# Fitting a helical minibinder to a β-sheet surface of an Rhs protein

How can a pair of helices engage a surface that mixes charged side chains, aromatic rings and glycines? Charges need partners, rings favor nonpolar cover, and glycine offers only backbone. This site on the type IV secretion protein Rhs from Bryobacterales poses that problem for a 91-residue minibinder.

The target sequence, which may be one domain of the protein: MIHQRRRGRSSIVSGFFRFQGKGQTVSGHGDGDYVRLRDEFGNEWRGQAERQADDTIRFRFRDSDGNVISGVSDSYGVILRDEHGNTWRGFID

The starting binder: MSLRRFLAIVASNLLSAMDEDGLDSEEAREVARMYIDYARKRPELRYYAKILEAALEAGLSEDFYEALLKARNNPGQEEYYFREYYRRLLQ

This is the structural model for those sequences.
């Protein structure tokens, strides 16, 4: 018999996502595997936000050109890195 | 989101931007604008949007940076340190 000591938690992270980086904002709604964000110029970013066992959230997004932005959340918000070393900062509401 | 969570996130993200790009850098200012825009639309956060606006107008200073550090380092007292900064700014 295997015992689980941690409380059950949904791995699905849903809500309104907003991030700032490289002088632009991307935002949009999503549900775990289907997060769609748009920048101020209409470019679309697609990806995932998944809650980990340690209660952090892992993010991975790809823009229409294939550039990847990824990172993790903590209790203070979301900080992501793109492939060029730029930092993106934001939140999920 | 709750006021406490909002202020904690603001402090974390602005400190990150100010540390990486400079106190009154354009990137730090853009991060501040993002939170101002979010907070203006929510009555419970609107007063703090005013504080952030005032901080931008005065320049994202070492005094503001220290207020953010105090807010981050003192969970549950975030409002106090933002308000204390604002009070000093208005003198």
């Amino acid at each position: 018999m295997i015992h689980q000591r941690r409380r059950g938690r949904s791995s699905i992270v849903s809500g309104f996502f907003r991030f700032q980086g490289k002088g632009q904002t991307v935002s949009g709604h999503g549900d775990g595997d289907y997060v769609r964000l748009r920048d101020e110029f209409g470019n679309e970013w697609r990806g995932q936000a998944e809650r980990q066992a340690d209660d952090t959230i892992r993010f991975r997004f790809r823009d229409s050109d294939g550039n990847v932005i990824s990172g993790v959340s903590d209790s203070y918000g979301v900080i992501l890195r793109d492939e060029h070393g730029n930092t993106w900062r934001g939140f999920i509401d | 989101m709750s006021l406490r969570r909002f202020l904690a996130i603001v402090a974390s993200n602005l400190l990150s931007a100010m540390d990486e790009d400079g106190l009154d850098s354009e990137e730090a200012r853009e991060v501040a604008r993002m939170y101002i825009d979010y907070a203006r639309k929510r009555p419970e956060l609107r007063y703090y949007a005013k504080i952030l606006e005032a901080a931008l107008e005065a320049g994202l200073s070492e005094d503001f940076y220290e207020a953010l550090l105090k807010a981050r380092n003192n969970p549950g007292q975030e409002e106090y340190y933002f308000r204390e900064y604002y009070r000093r700014l208005l003198q």

Every structure and binding outcome described here comes from computational prediction, not measurement. Each mutant is made from the best design so far, the incumbent, and compared with it. Residues belong to the binder unless marked as the target's.

## The center, around target Arg89, Gly90 and Phe91

The first mutant has leucine in place of Ser16 and glutamate in place of Tyr35, and predicted binding is greatly reduced. Ser16, on helix 1, hydrogen-bonds to target Arg89, while Tyr35, on helix 2, rests against target Phe91. The mutant cannot be placed reliably on the target. Losing the serine hydroxyl or bringing a charge beside the ring could each be responsible.

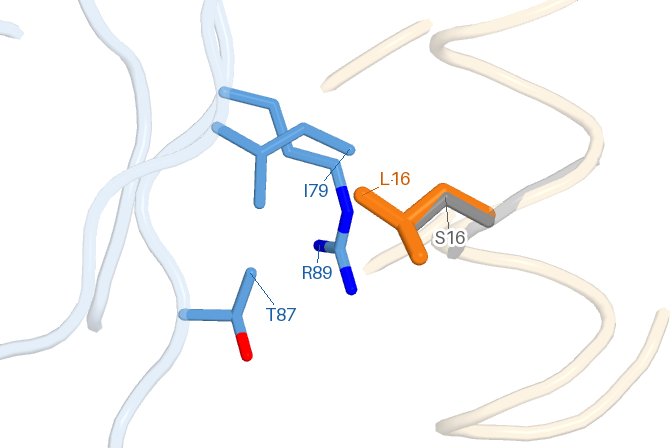
Leucine in place of Ser16, laid onto the earlier pose near target Thr87 and Arg89, with the old side chain gray, the new one orange and target residues blue. Each close-up shows one of several predicted models, with close polar atoms joined by dashes; the discussion ignores those that don't recur across predictions.

With glutamine in place of Asn13 and arginine in place of Glu30, the modelled interface improves greatly. Asn13 lies against target Arg89 and hydrogen-bonds to the backbone of target Gly90. Glutamine, one methylene longer, keeps those contacts and also reaches the backbone of target Val78. Arg30 retains contact with target Gln20 and adds target Gly23. Both substitutions pass into the new incumbent.

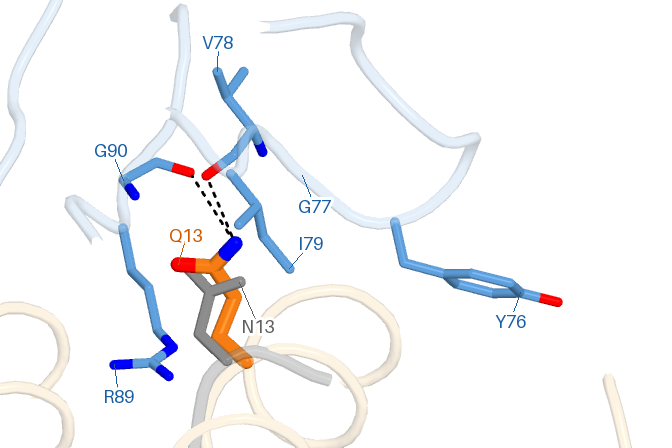
Glutamine in place of Asn13, with target Val78, Arg89 and Gly90.

Alanine in place of Tyr35 with methionine in place of Tyr38 is predicted to be strongly deleterious. Both tyrosines lean on target Phe91, with Tyr35 hydrogen-bonding to the backbone of target Gly90 and Tyr38 to target Asp93. No dependable complex emerges, plausibly because neither replacement offers a ring or a hydroxyl.

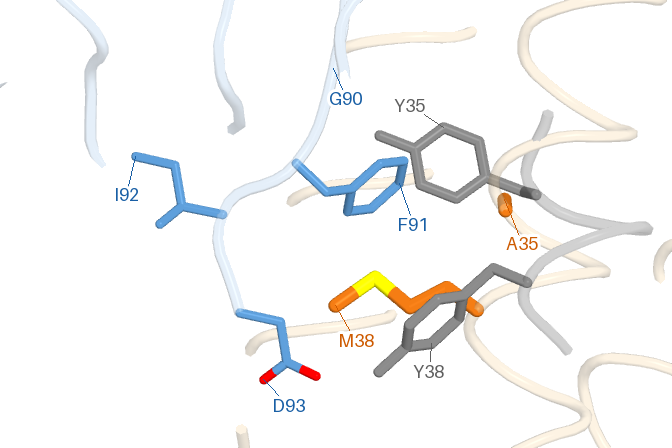
Alanine and methionine in place of Tyr35 and Tyr38, with target Gly90, Phe91 and Asp93.

## The flanks, at target Tyr76 and Gln20

Leucine in place of Ile9 and asparagine in place of Arg30 leave predicted binding essentially unchanged. Ile9 sits against target Tyr76 and Gly77, whereas leucine only grazes these and target Phe91. Asn30 keeps target Gln20 but loses target Gly23. Elsewhere, Ser12 gains a hydrogen bond to the target backbone and Tyr35 loses its own, perhaps an even trade. The incumbent stays.

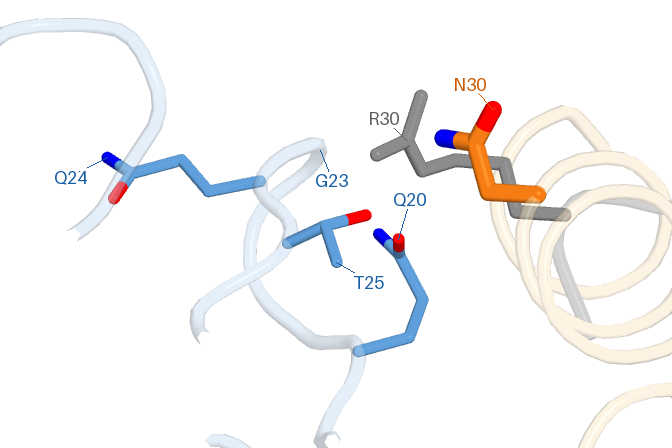
Asparagine in place of Arg30, with target Gln20 and Gly23.

Glutamate in place of Arg30 with leucine in place of Val31 is predicted to be neutral. Glu30 still touches target Gln20. Leu31 meets target Gln20 and Arg89, where valine only brushed the arginine, but Met34 and Tyr35 lose contact with target Gly90. Neither substitution is kept. The tolerated charge reversal suggests that the earlier gain owes more to Gln13 than to Arg30.

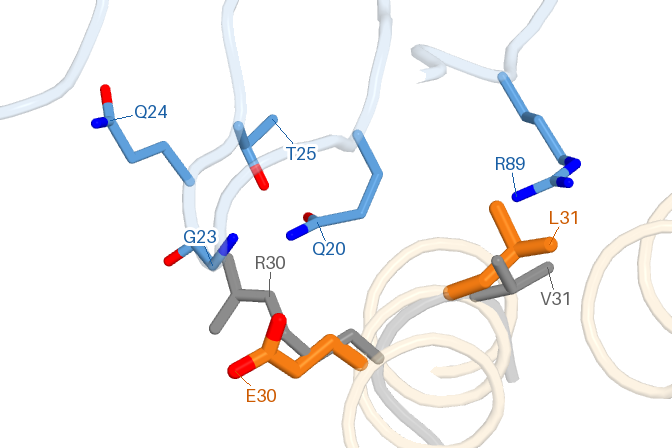
Glutamate and leucine in place of Arg30 and Val31, with target Gln20 and Arg89.

## The target's strands and their backbone

Given asparagine in place of Gln13 and lysine in place of Arg88, the binder is much less likely to bind, by the model. Asn13 keeps the bond to target Gly90 but lacks that to target Val78, and new contacts from Asp21 and Glu27 do not compensate. Position 88, on helix 5, makes no lasting target contact either way, so the shorter amide is the likelier cause.

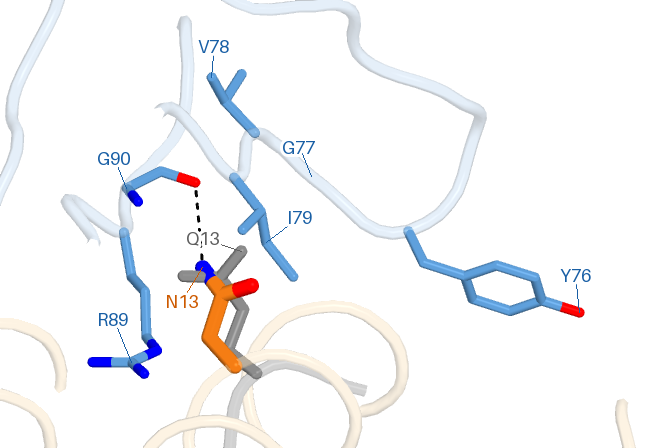
Asparagine in place of Gln13, with target Val78 and Gly90.

Phenylalanine in place of Gln13 with isoleucine in place of Arg72 is predicted to be very harmful. Arg72, on helix 4, has no steady partner on the target, whereas Gln13 bonds to its backbone. A phenyl ring cannot make those bonds, which may explain why no convincing arrangement is found.

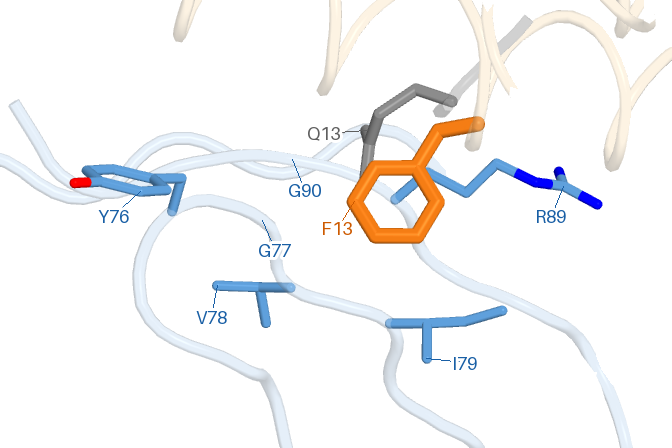
Phenylalanine in place of Gln13, with target Val78, Arg89 and Gly90.

With glutamine in place of Met34 and asparagine in place of Tyr38, the modelled interface deteriorates sharply. Met34 spans target Arg18, Gln20, Gly90 and Phe91, and Tyr38 covers target Phe91 and Asp93. The mutant's position is uncertain, but polar amides are probably poor substitutes for this packing around an aromatic ring.

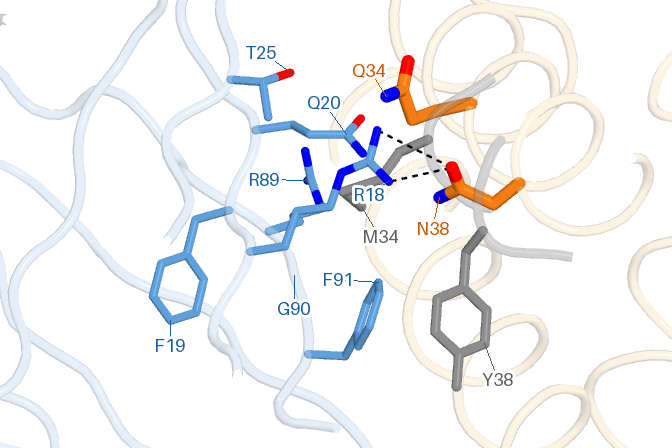
Glutamine and asparagine in place of Met34 and Tyr38, with target Arg18, Gln20 and Phe91.

Tyrosine in place of Ser16 and phenylalanine in place of Arg30 reduce predicted binding severely. The model no longer settles on a complex. Tyrosine may be too large for the spot where serine meets target Arg89, and phenylalanine may suit the polar surroundings of target Gln20 poorly. Their effects cannot be separated.

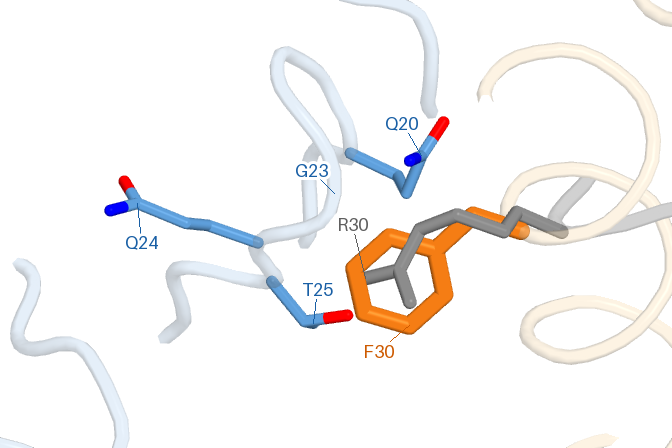
Phenylalanine in place of Arg30, with target Gln20 and Gly23.

Asparagine in place of Met1 with tyrosine in place of Met34 is predicted to be highly deleterious. Both methionines touch target Phe91, and the mutant has no trustworthy placement. Their flexible, nonpolar chains may fit around the ring better than a short amide or a rigid phenol can.

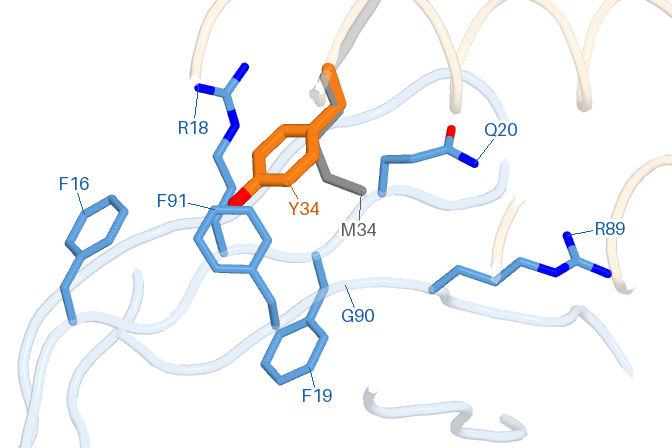
Tyrosine in place of Met34, laid onto the earlier pose near target Arg18, Phe19 and Phe91.

## The rim, from target Gln20 to Gly23

With glutamate in place of Arg4, glycine in place of Ser25 and asparagine in place of Arg30, predicted binding is improved. Positions 4 and 25 have no persistent target contact before or after. Asn30 stays against target Gln20 and gives up target Gly23, while Glu27 now hydrogen-bonds to target Gln20 and the Gly23 backbone and touches target Gly21. Met34 loses contact with target Gly90.

A more flexible loop and a shorter neighbor may let Glu27 settle there. However, Asn30 also appeared in a neutral mutant, and no substitution can be credited alone. All three enter the new incumbent.

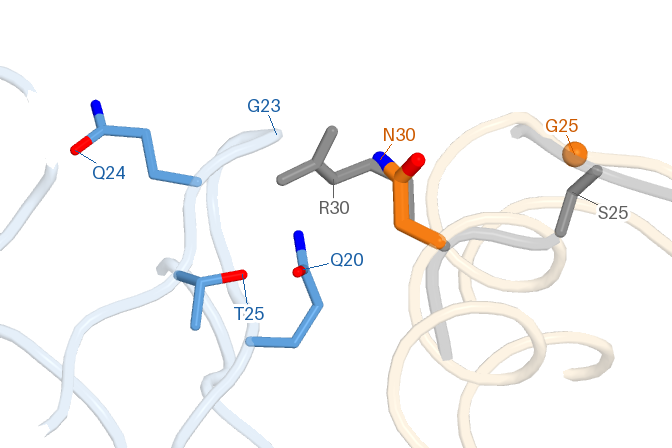
Asparagine and glycine in place of Arg30 and Ser25, with target Gln20 and Gly23.

## Along helix 1, from target Tyr76 to Arg81

Leucine in place of both Ala8 and Gln13, with asparagine in place of Glu20, makes binding far less likely, by the model. Ala8 touches target Tyr76, and Glu20 forms salt bridges with target Arg81 and Arg89 and a hydrogen bond with target Thr87. No reliable complex remains, plausibly because both that negative charge and the backbone bonds of Gln13 are removed.

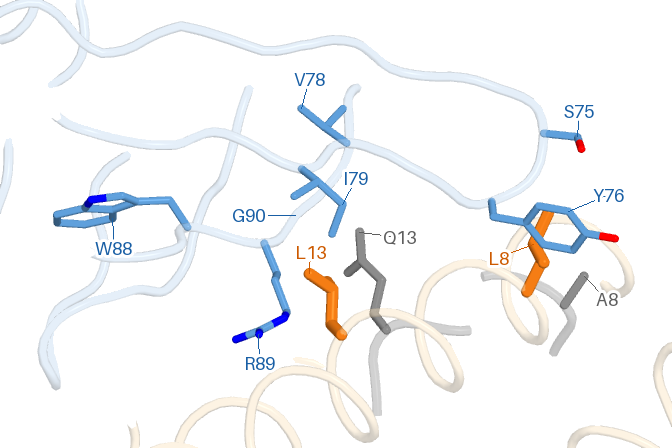
Leucines in place of Ala8 and Gln13, laid onto the earlier pose near target Tyr76, Val78 and Gly90.

Glycine in place of Ala8, aspartate in place of Glu20 and histidine in place of Arg42 are together predicted to be very harmful. Gly8 loses target Tyr76, Asp20 holds target Thr87 and Arg89 but misses Arg81, and His42 only skims target Asp93, where arginine made a salt bridge. Glu27 also leaves the rim for target Arg89. These losses probably add up.

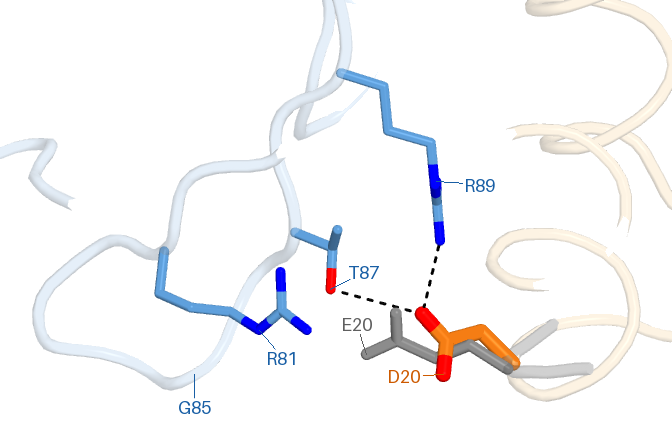
Aspartate in place of Glu20, with target Arg81, Thr87 and Arg89.

Methionine in place of Ala8 and aspartate in place of Glu20 reduce predicted binding. Met8 maintains contact with target Tyr76, but Asp20 keeps only its salt bridge to target Arg89. Met34 also loses target Phe91, and Tyr35 its backbone bond. Both aspartate mutants miss target Arg81, suggesting that reach matters here as well as charge.

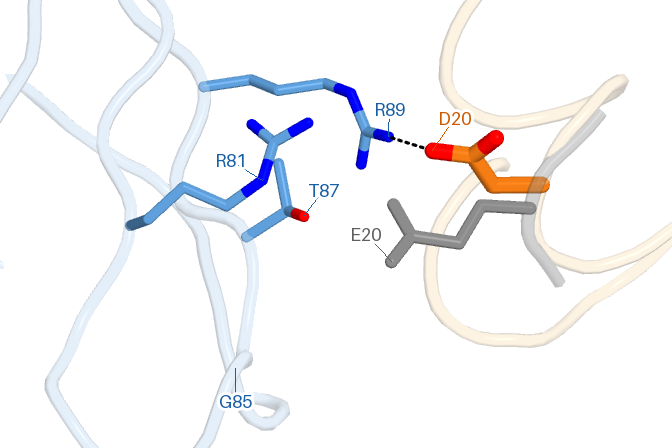
Aspartate in place of Glu20, near target Arg81, Gly85, Thr87 and Arg89.

## Close packing over the sheet

With isoleucine in place of both Met1 and Gln13, and leucine in place of Ala17, the modelled interface deteriorates badly. Met1 normally touches target Phe91, while Gln13 and Ala17 lie against target Arg89. The mutant cannot be positioned with confidence. Isoleucine lacks the amide of Gln13, and leucine may crowd the arginine.

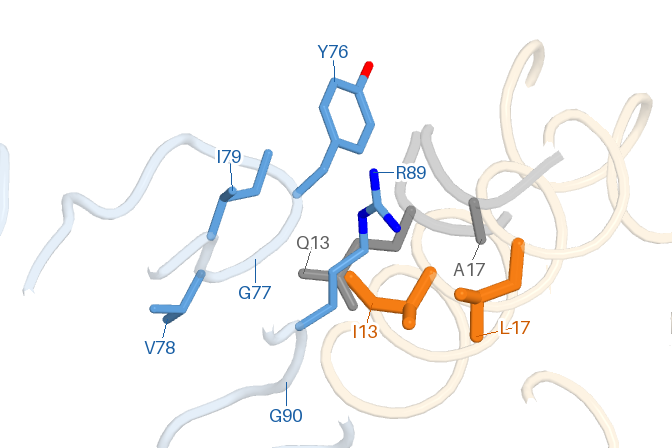
Isoleucine and leucine in place of Gln13 and Ala17, with target Val78, Arg89 and Gly90.

Valine in place of Ile9, tyrosine in place of Ser16 and serine in place of Met34 are predicted to be strongly deleterious in combination. They shrink the side chains facing target Tyr76 and Phe91 and add bulk beside target Arg89. Any of these changes could account for the lack of a well-defined complex.

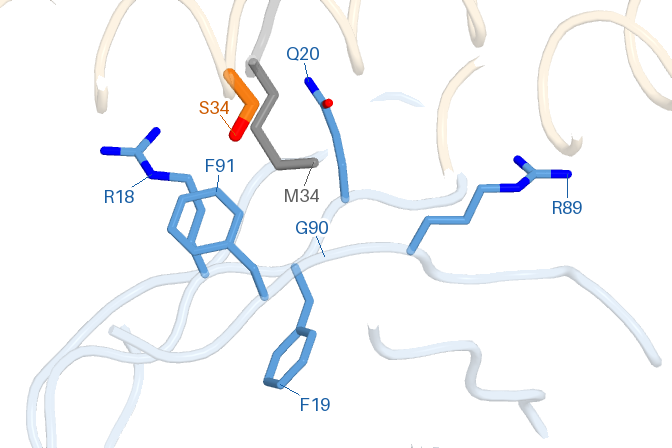
Serine in place of Met34, with target Arg18, Phe19, Gln20 and Phe91.

For methionine in place of Gln13 and glutamate in place of Asp37, predicted binding is greatly reduced. Met13 nestles against target Gly77, Ile79 and Arg89 but makes no backbone hydrogen bonds. Glu37 loses the salt bridge to target Arg18 despite keeping its charge, and Tyr35 loses its bond to target Gly90. The new packing apparently cannot replace these polar contacts.

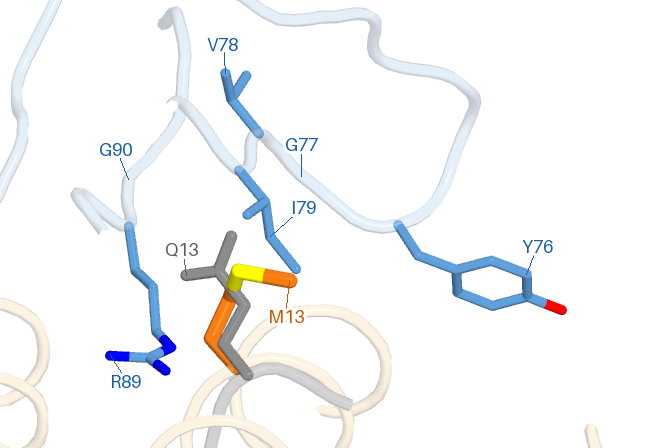
Methionine in place of Gln13, with target Gly77, Ile79 and Arg89.

Tryptophan in place of Met1 with threonine in place of Ser16 is predicted to be very harmful. Trp1 still touches target Phe91, and Thr16 still hydrogen-bonds to target Arg89, though it no longer packs against it. These modest changes do not explain so large a drop.

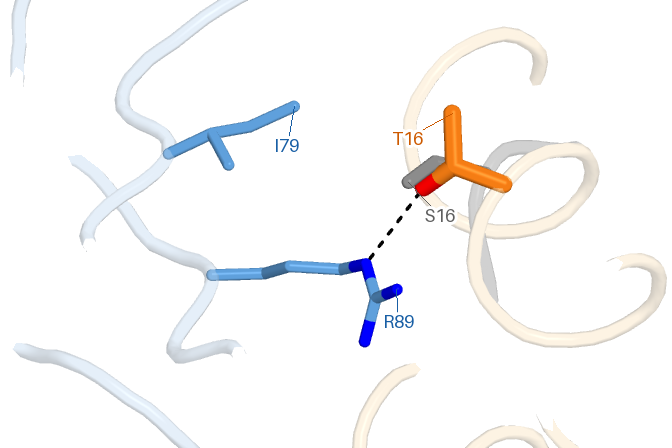
Threonine in place of Ser16, with target Ile79 and Arg89.

## The whole interface

The best design carries glutamate in place of Arg4, glutamine in place of Asn13, glycine in place of Ser25 and asparagine in place of Glu30. Its predicted binding is greatly improved over the start, and its interface is modelled with confidence.

Its sequence: MSLERFLAIVASQLLSAMDEDGLDGEEARNVARMYIDYARKRPELRYYAKILEAALEAGLSEDFYEALLKARNNPGQEEYYFREYYRRLLQ

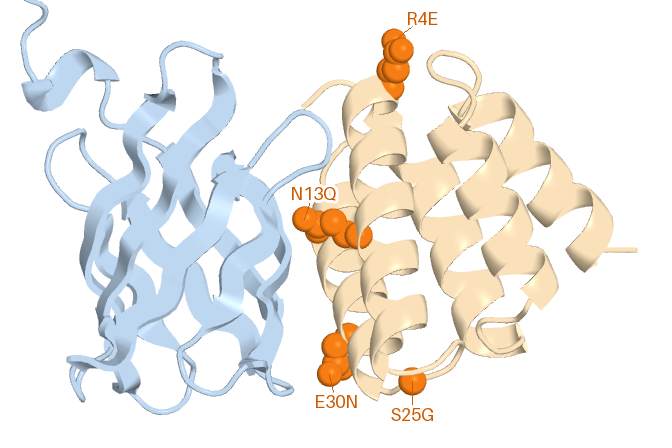
The final complex, with the target pale blue, the binder pale orange and side chains that differ from the start as orange spheres.

On helix 1, the predictions favor polar side chains of suitable length: glutamine at 13 to reach the backbone of target Val78 and Gly90, glutamate at 20 to bridge target Arg81 and Arg89, and small residues, Ser16 and Ala17, beside target Arg89. Around target Phe91 they favor flexible nonpolar cover from Met1 and Met34 and the hydrogen-bonding rings of Tyr35 and Tyr38. Asp37 and Arg42 complement the charges of target Arg18 and Asp93. At the rim, Glu27 bonds to the target backbone, while position 30 accepts several polar residues.

Because the substitutions come in groups, these preferences remain inferences. The predictions argue against a shorter or hydrophobic residue at 13, bulk at 16, a shorter acid at 20, and small or strongly polar replacements around target Phe91.